# Substitutions in an antibody Fv directed at a Salinisphaera methylesterase

The target is a protein-glutamate methylesterase from Salinisphaera. The site lies mainly in its C-terminal portion, where helices, strands and loops form a mixed charged and nonpolar surface, joined by a few residues from the N-terminus.

Target sequence: MSESGYAALAIGGSAGSLEVLCGILEGLVSPTRLAVVVCLHTASREIGELCTVLSRHSALPVIEAQESAAVAPNQVHVAGGGYHLLVERAATFALCAGPRIQYARPSIDVLFESMADTYRRRLAGMLLSGANGDGAAGLRAIHRLGGLTIVQSPETASAPEMPQAALKLFAPDRQNTPDQLIDAVRGISRLAR

Starting Fv: VH: QVQLQQSGPRLVRPSQTLSLTCAISGDSISNTAPTWSWIRQSPSRGLEWLGRTEYLGEPYNKYAVSVESRITVNPDTSRNQFTLQLNSVTPEDTALYYCARPLGYGGSNNALAYWGQGTLVTVSS VL: QSALTQPASVSGSPGQSITISCTGTSSEVENLDSVHWYQQHPDKAPKVLLYEDSKRPSGVSSRFSGSKSGNTASLTISGLQAEDQADYHCQSRNLFGRLVFGGGTKLTVL

Folding the sequences together gives this model.
Amino acid sequence: MSESGYAALAIGGSAGSLEVLCGILEGLVSPTRLAVVVCLHTASREIGELCTVLSRHSALPVIEAQESAAVAPNQVHVAGGGYHLLVERAATFALCAGPRIQYARPSIDVLFESMADTYRRRLAGMLLSGANGDGAAGLRAIHRLGGLTIVQSPETASAPEMPQAALKLFAPDRQNTPDQLIDAVRGISRLAR
Amino acid sequence: QVQLQQSGPRLVRPSQTLSLTCAISGDSISNTAPTWSWIRQSPSRGLEWLGRTEYLGEPYNKYAVSVESRITVNPDTSRNQFTLQLNSVTPEDTALYYCARPLGYGGSNNALAYWGQGTLVTVSS
Amino acid sequence: QSALTQPASVSGSPGQSITISCTGTSSEVENLDSVHWYQQHPDKAPKVLLYEDSKRPSGVSSRFSGSKSGNTASLTISGLQAEDQADYHCQSRNLFGRLVFGGGTKLTVL
């Protein structure tokens, strides 16, 4: 029996994650059937500036995720500030003004949990450098629902708290250096269906 | 000292269910860090990973594609063991079966350091 | 067909060095994840020899070394000894999170 390909890749990070994320997005295959969704906690960067920086490095178009829009293949969607970003069962975005999770809105946990429920084994999740534990429970939810789980190796992270929090909860499928993350994402985008 | 002790029948008829048990000492099946695997070995196929169970308050399993329609791996927390059930066996399932556990969690969590003694299972009429 | 390709056999004389390769041959193992190596003597379970490409567990001789470049990992055994005669297996994980083994290499010490 052949494996189903991935439909989506979810990426979360905060402090120290931007450079690694840019490398990952540079490495994506174009065109791809993969939809990419990104949630970063960047304390001093507006969403428009973030999308501009990411677009300079990305092999795929980068846009802010819009309420009710489709989670489109061959595109990078970035969670905006002020609301939690979710993906509904129909593979469309929703925004929610719920409370902050570990002082974050958007929360990586919220995004990852909704995507895990929608995509199940067709989801890959990746958690990068960050200064708090938001995303760890979400990554575990991806794992529990059959998705692929990857953390940045804490020894390579300038803020290791985020990948360490995931490692305390469960054993992710991969623990990778930044170069290995880039290689993995290239493979995931190539295998997407 | 983690030790894995296997038991189960060594002869199974075609179309029946192969059932093996791996008893654990020096560790607990309910620990959340390690995963618990079944592997088989045959001259024609070499080592073949079949599946694993991971206990996160309840069992979470992943199986090799080649057997996923026929396999079940079950932890038993009360007896500190885990089992393999492989349904509808054929002579191609004849192999030496091992249970295994990785070194630990973190950077080496998928290198299989602890192995059972092996059980040669023959599928034949 | 193994997703990881190893030579079926290798031979060397005592004191020599040999290298065993392990190459990802399917799109699911392209740009290999961490590679682990196992030594298996006849009628014994495999034993971890190297993990995470090149790390040695406690008690494994420094005569065993590993490297990885691109889609190929290598195990090198220096100063071959009679007890090194065994089967050697590489193992990695595919992009779907499943464990995969190489076909194995039989090392003969002449």

All structures and binding outcomes described here are predicted by computation, and none is measured. Each mutant is compared with the incumbent, the best design up to that point. Numbering is sequential along each chain. Antibody residues are marked heavy or light, and unmarked residues belong to the target.

## 1. Light Leu95→Ile

Light Leu95→Ile is predicted to weaken binding. In CDR-L3, the leucine rests against helical Ala184 and Gly187, while its backbone hydrogen-bonds to Tyr6. The mutant cannot be placed reliably on the target, so a poor fit of the β-branched side chain is only a conjecture. The starting design remains the incumbent.

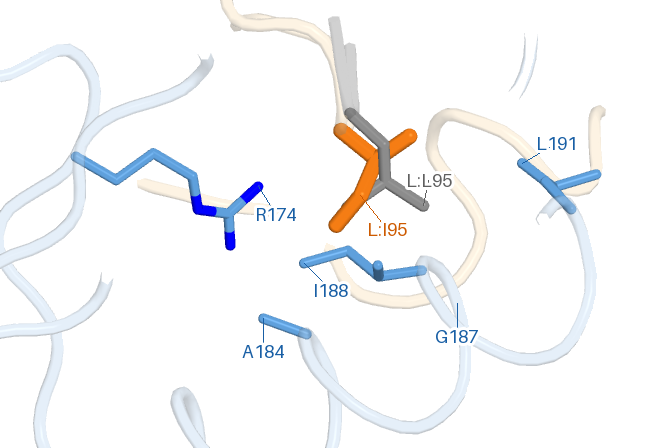
Light Leu95→Ile near Ala184, Gly187 and Leu191, with the old side chain gray, the new one orange and target residues blue. Only one of the repeated predictions is pictured each time, with dashes for its possible hydrogen bonds; the text goes by what most predictions agree on, which may be fewer bonds.

## 2. Heavy Ala33→Val/Leu56→Asp

Heavy Ala33→Val/Leu56→Asp is expected to make the Fv bind far better. In CDR-H2, leucine lies against Arg144 and hydrogen-bonds to it through the backbone, whereas aspartate forms salt bridges with Arg140 and Arg144. In CDR-H1, alanine grazes Ala171, and valine adds only a faint touch on Leu169. Charge complementarity is the likelier explanation, although neither substitution is tested alone. Both are carried forward.

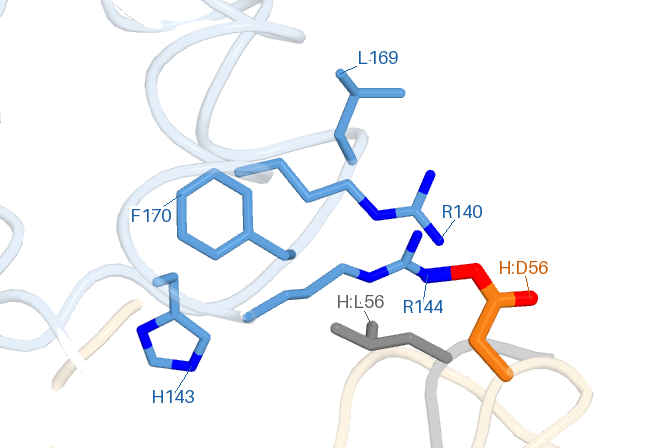
Heavy Leu56→Asp with Arg140, His143 and Arg144.

## 3. Light Arg98→Leu

For light Arg98→Leu, the computed outcome is strongly negative for binding. The CDR-L3 arginine forms a salt bridge with Glu3, while leucine finds no lasting partner. Light Leu95 and light Phe96 also lose their packing against Leu191, suggesting that the disturbance spreads along the loop. The incumbent stands.

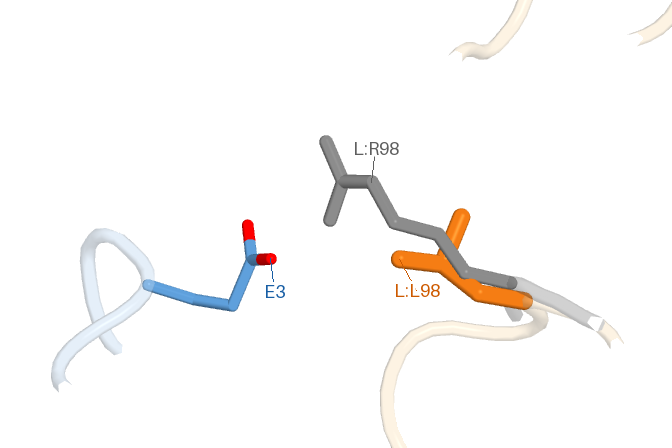
Light Arg98→Leu with Glu3.

## 4. Heavy Gly106→Tyr

Heavy Gly106→Tyr leaves predicted binding essentially unchanged. Either residue merely brushes Leu167 from CDR-H3, so the aromatic ring apparently finds little to cover. A hydrogen bond appears between heavy Arg52 and His143 without evident benefit, and the glycine is kept.

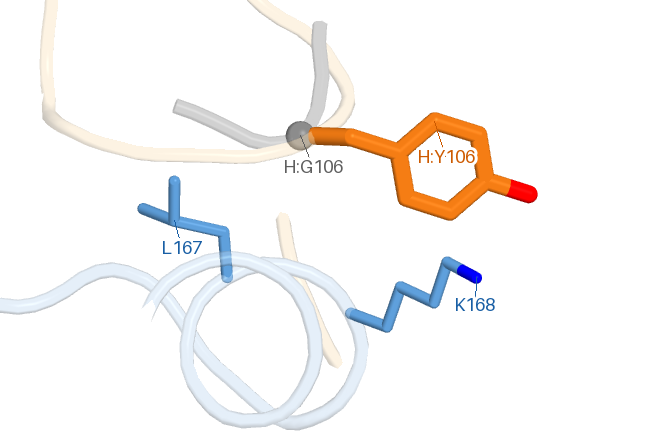
Heavy Gly106→Tyr with Leu167 and Lys168.

## 5. Heavy Val33→Thr/Arg52→Gln

With heavy Val33→Thr/Arg52→Gln, the Fv is expected to bind much as before. Threonine stays at the margin, near Ala171, and glutamine gives up the CDR-H2 arginine's salt bridge with Asp173 without replacing it. That bridge seems dispensable here, unless the substitutions offset each other. Neither is retained.

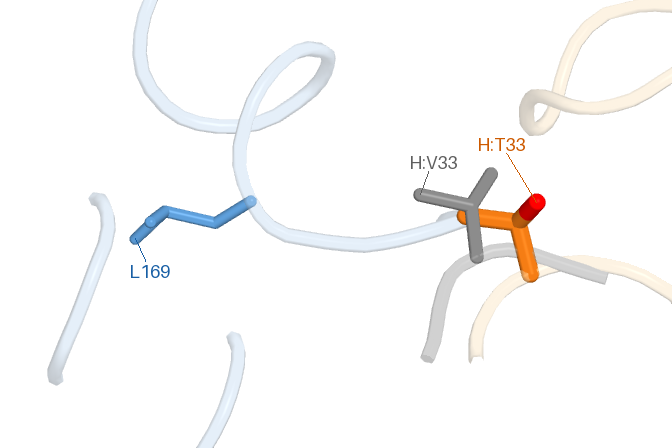
Heavy Val33→Thr with Leu169.

## 6. Light Gly97→Asn/Arg98→Gly

The computed effect of light Gly97→Asn/Arg98→Gly on binding is strongly negative. Where the original glycine skims Leu148 and Asp173, asparagine meets Gly146 and hydrogen-bonds to the His143 backbone. However, the Glu3 salt bridge disappears and the Fv shifts, breaking light-chain contacts with Asn176, Asp183 and Leu191. These losses probably outweigh the gains, and the incumbent stays.

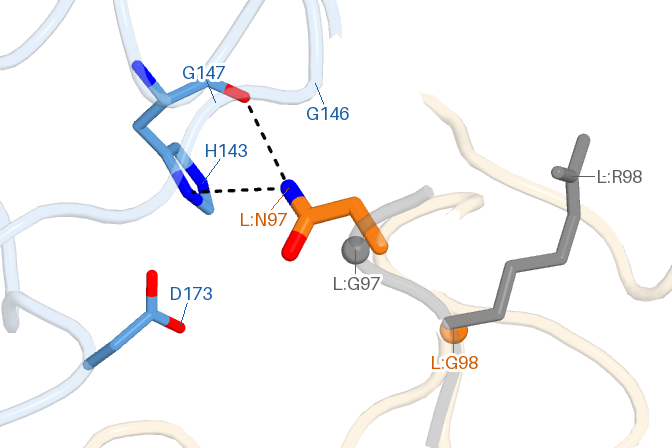
Light Gly97→Asn/Arg98→Gly with His143, Gly146 and Asp173, the old binder superimposed on the new pose.

## 7. Light Asp33→Gln/Arg98→Thr

Light Asp33→Gln/Arg98→Thr greatly weakens predicted binding. In CDR-L1, glutamine preserves the hydrogen bond to Asn176 and the packing against Arg174, and also reaches Gln180, but loses aspartate's salt bridge with Arg174. Threonine reduces the Glu3 salt bridge to a hydrogen bond. Neutral groups appear to be poor replacements for these charges, though the cost cannot be apportioned. The mutant is set aside.

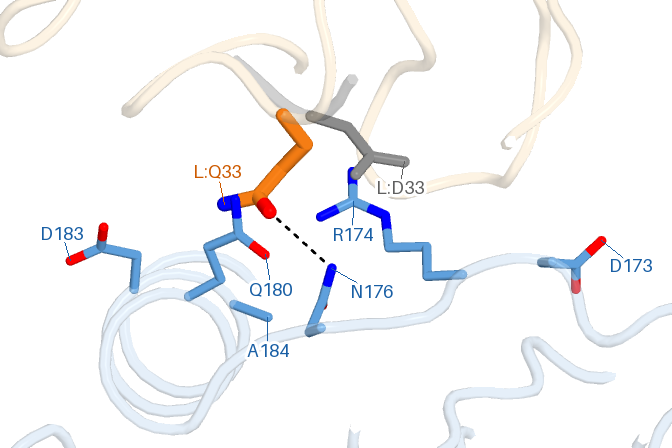
Light Asp33→Gln with Arg174, Asn176 and Gln180.

## 8. Heavy Asp56→Glu

Heavy Asp56→Glu is predicted to make the Fv bind far worse. Glutamate still pairs with Arg140 and Arg144 and adds packing against the latter, while heavy Asn109 gains contact with Ala171. The contacts do not explain the loss, although a longer side chain may be costlier to hold in place. Aspartate is kept.

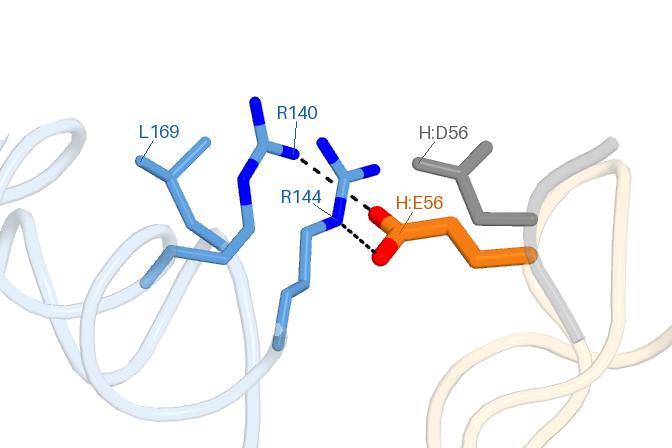
Heavy Asp56→Glu with Arg140 and Arg144.

## 9. Heavy Glu54→Asp

For heavy Glu54→Asp, computed binding is about level with the incumbent. Either acid hydrogen-bonds to His143 from CDR-H2. Elsewhere, new hydrogen bonds to Ser2, Leu169 and Arg174 may balance the contacts that light Leu95 loses with Tyr6 and Leu191. The substitution is not adopted.

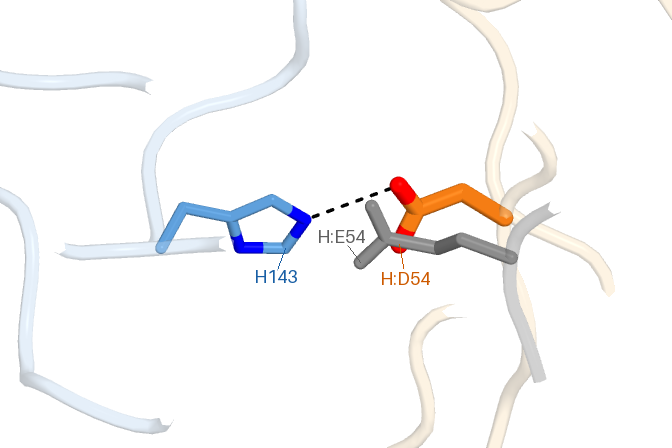
Heavy Glu54→Asp with His143.

## 10. Heavy Pro34→Val

Heavy Pro34→Val strengthens predicted binding. Neither residue makes sustained contact with the target, but the CDR-H1 neighbours engage more closely: heavy Thr32 hydrogen-bonds to the Leu169 backbone, and heavy Val33 settles against Phe170. Heavy Arg52 also gains a hydrogen bond to His143. Removing proline's backbone constraint plausibly lets the loop fit better. This mutant becomes the incumbent.

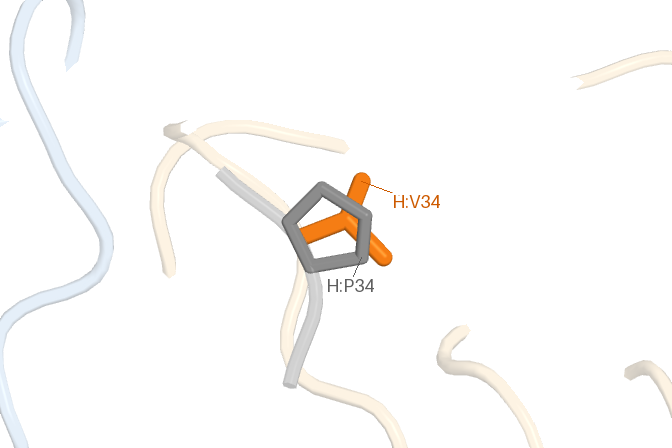
Heavy Pro34→Val, with no target residue near enough to be drawn.

## 11. Light Arg93→Ile

Light Arg93→Ile is expected to make the Fv bind better. The CDR-L3 arginine engages Asp173 through packing, a salt bridge and a hydrogen bond to its backbone, whereas isoleucine simply lies against Asp173 and Arg174. Heavy Asn110 now bonds to that backbone and heavy Val33 reaches Lys168, although heavy Val65 leaves Glu3. A compact nonpolar group may suit the neighbourhood of Arg174 better than another positive charge. The substitution joins the incumbent.

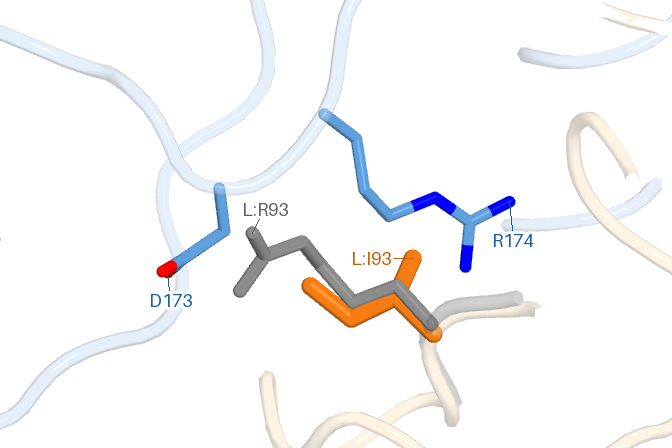
Light Arg93→Ile with Asp173 and Arg174.

## 12. Heavy Thr32→Pro

The computed outcome of heavy Thr32→Pro is roughly flat for binding. Proline forfeits the hydrogen bond from CDR-H1 to the Leu169 backbone and only grazes Leu169, Phe170 and Ala171, which suggests that the bond contributes little overall. Threonine stays.

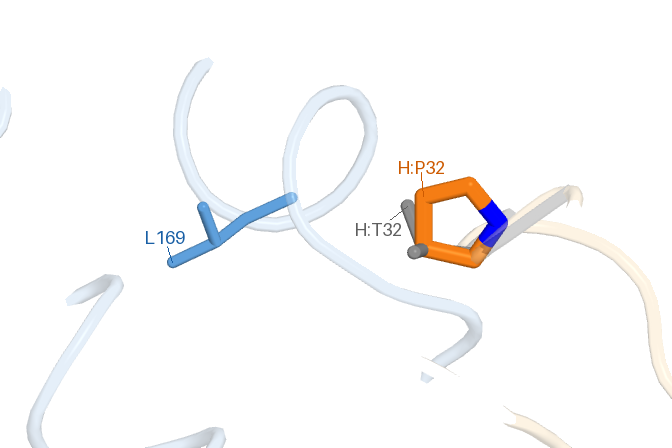
Heavy Thr32→Pro with Leu169.

## 13. Heavy Glu54→Gln

Heavy Glu54→Gln leaves modelled binding about the same. The amide keeps the hydrogen bond to His143, though not the packing against it. Together with the aspartate mutant, this implies that neither charge nor exact length is critical here. The incumbent is unchanged.

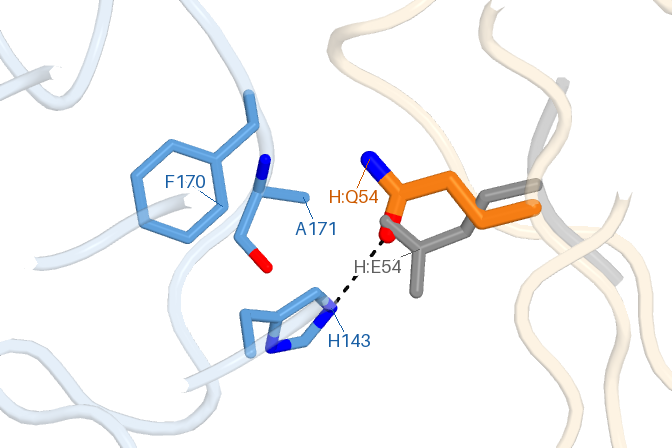
Heavy Glu54→Gln with His143, Phe170 and Ala171.

## 14. Light Ser34→Asn/Arg98→Ala

With light Ser34→Asn/Arg98→Ala, the Fv is predicted to bind about equally well. Alanine loses the Glu3 salt bridge, and light Phe96 also parts from Glu3. In CDR-L1, where serine scarcely reaches Gln180, asparagine hydrogen-bonds to it and to the Gln175 backbone. These bonds may compensate, or the present incumbent may depend less on the arginine. Neither substitution is kept.

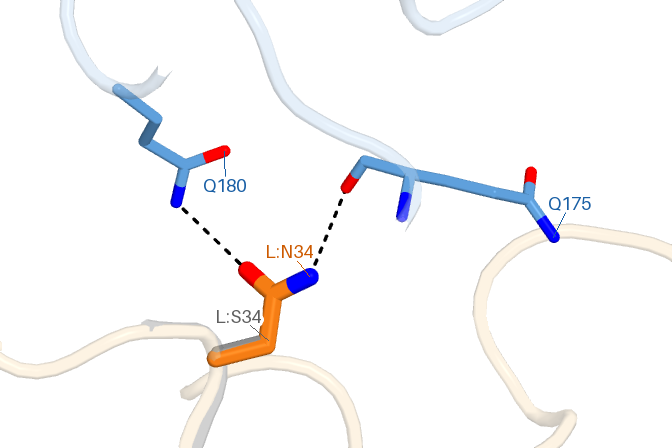
Light Ser34→Asn with Gln175 and Gln180.

## 15. Heavy Gly107→Asn

Heavy Gly107→Asn is computed to be approximately neutral for binding. Like glycine, asparagine makes only glancing contact with Gln175, consistent with a peripheral position in CDR-H3. The incumbent is retained.

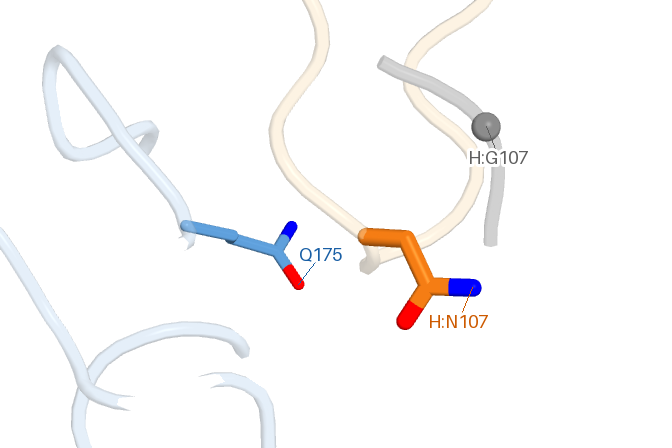
Heavy Gly107→Asn with Gln175, the old binder superimposed on the new pose.

## The resulting design and the preferences of the site

The best design is mutant 11, which carries heavy Ala33→Val/Pro34→Val/Leu56→Asp and light Arg93→Ile. It is predicted to bind far better than the starting Fv, and its interface is modelled with confidence.

Final Fv: VH: QVQLQQSGPRLVRPSQTLSLTCAISGDSISNTVVTWSWIRQSPSRGLEWLGRTEYDGEPYNKYAVSVESRITVNPDTSRNQFTLQLNSVTPEDTALYYCARPLGYGGSNNALAYWGQGTLVTVSS VL: QSALTQPASVSGSPGQSITISCTGTSSEVENLDSVHWYQQHPDKAPKVLLYEDSKRPSGVSSRFSGSKSGNTASLTISGLQAEDQADYHCQSINLFGRLVFGGGTKLTVL

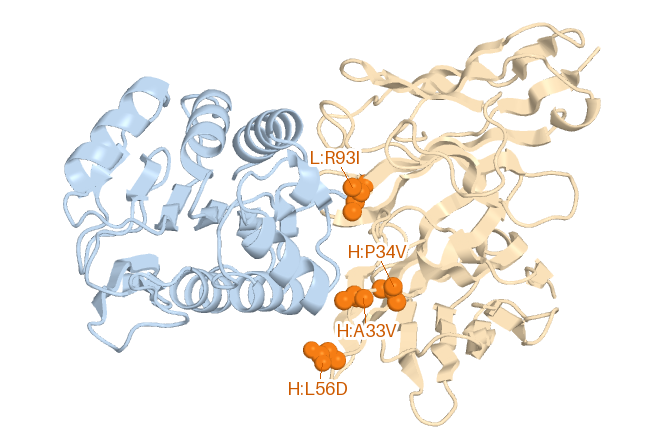
The whole final complex, with the target pale blue, the binder pale orange and side chains that differ from the start as orange spheres.

On the heavy chain, the predictions favor aspartate at position 56, facing Arg140 and Arg144, together with valines at 33 and 34 in the loop beside Lys168 to Phe170. Heavy position 54 accepts either acid or glutamine as a partner for His143.

On the light chain, they favor isoleucine at 93 against Asp173 and Arg174, and retention of the nonpolar leucine at 95 and phenylalanine at 96 around Leu191. Light Asp33 and light Arg98 are best left paired with Arg174 and Glu3, respectively. Loss of that arginine is tolerated only in the later mutant that also carries light Asn34.

The predictions argue against glutamate at heavy 56, proline at heavy 34 and, less certainly, isoleucine at light 95. The larger side chains tried at heavy 106 and 107 offer no expected gain.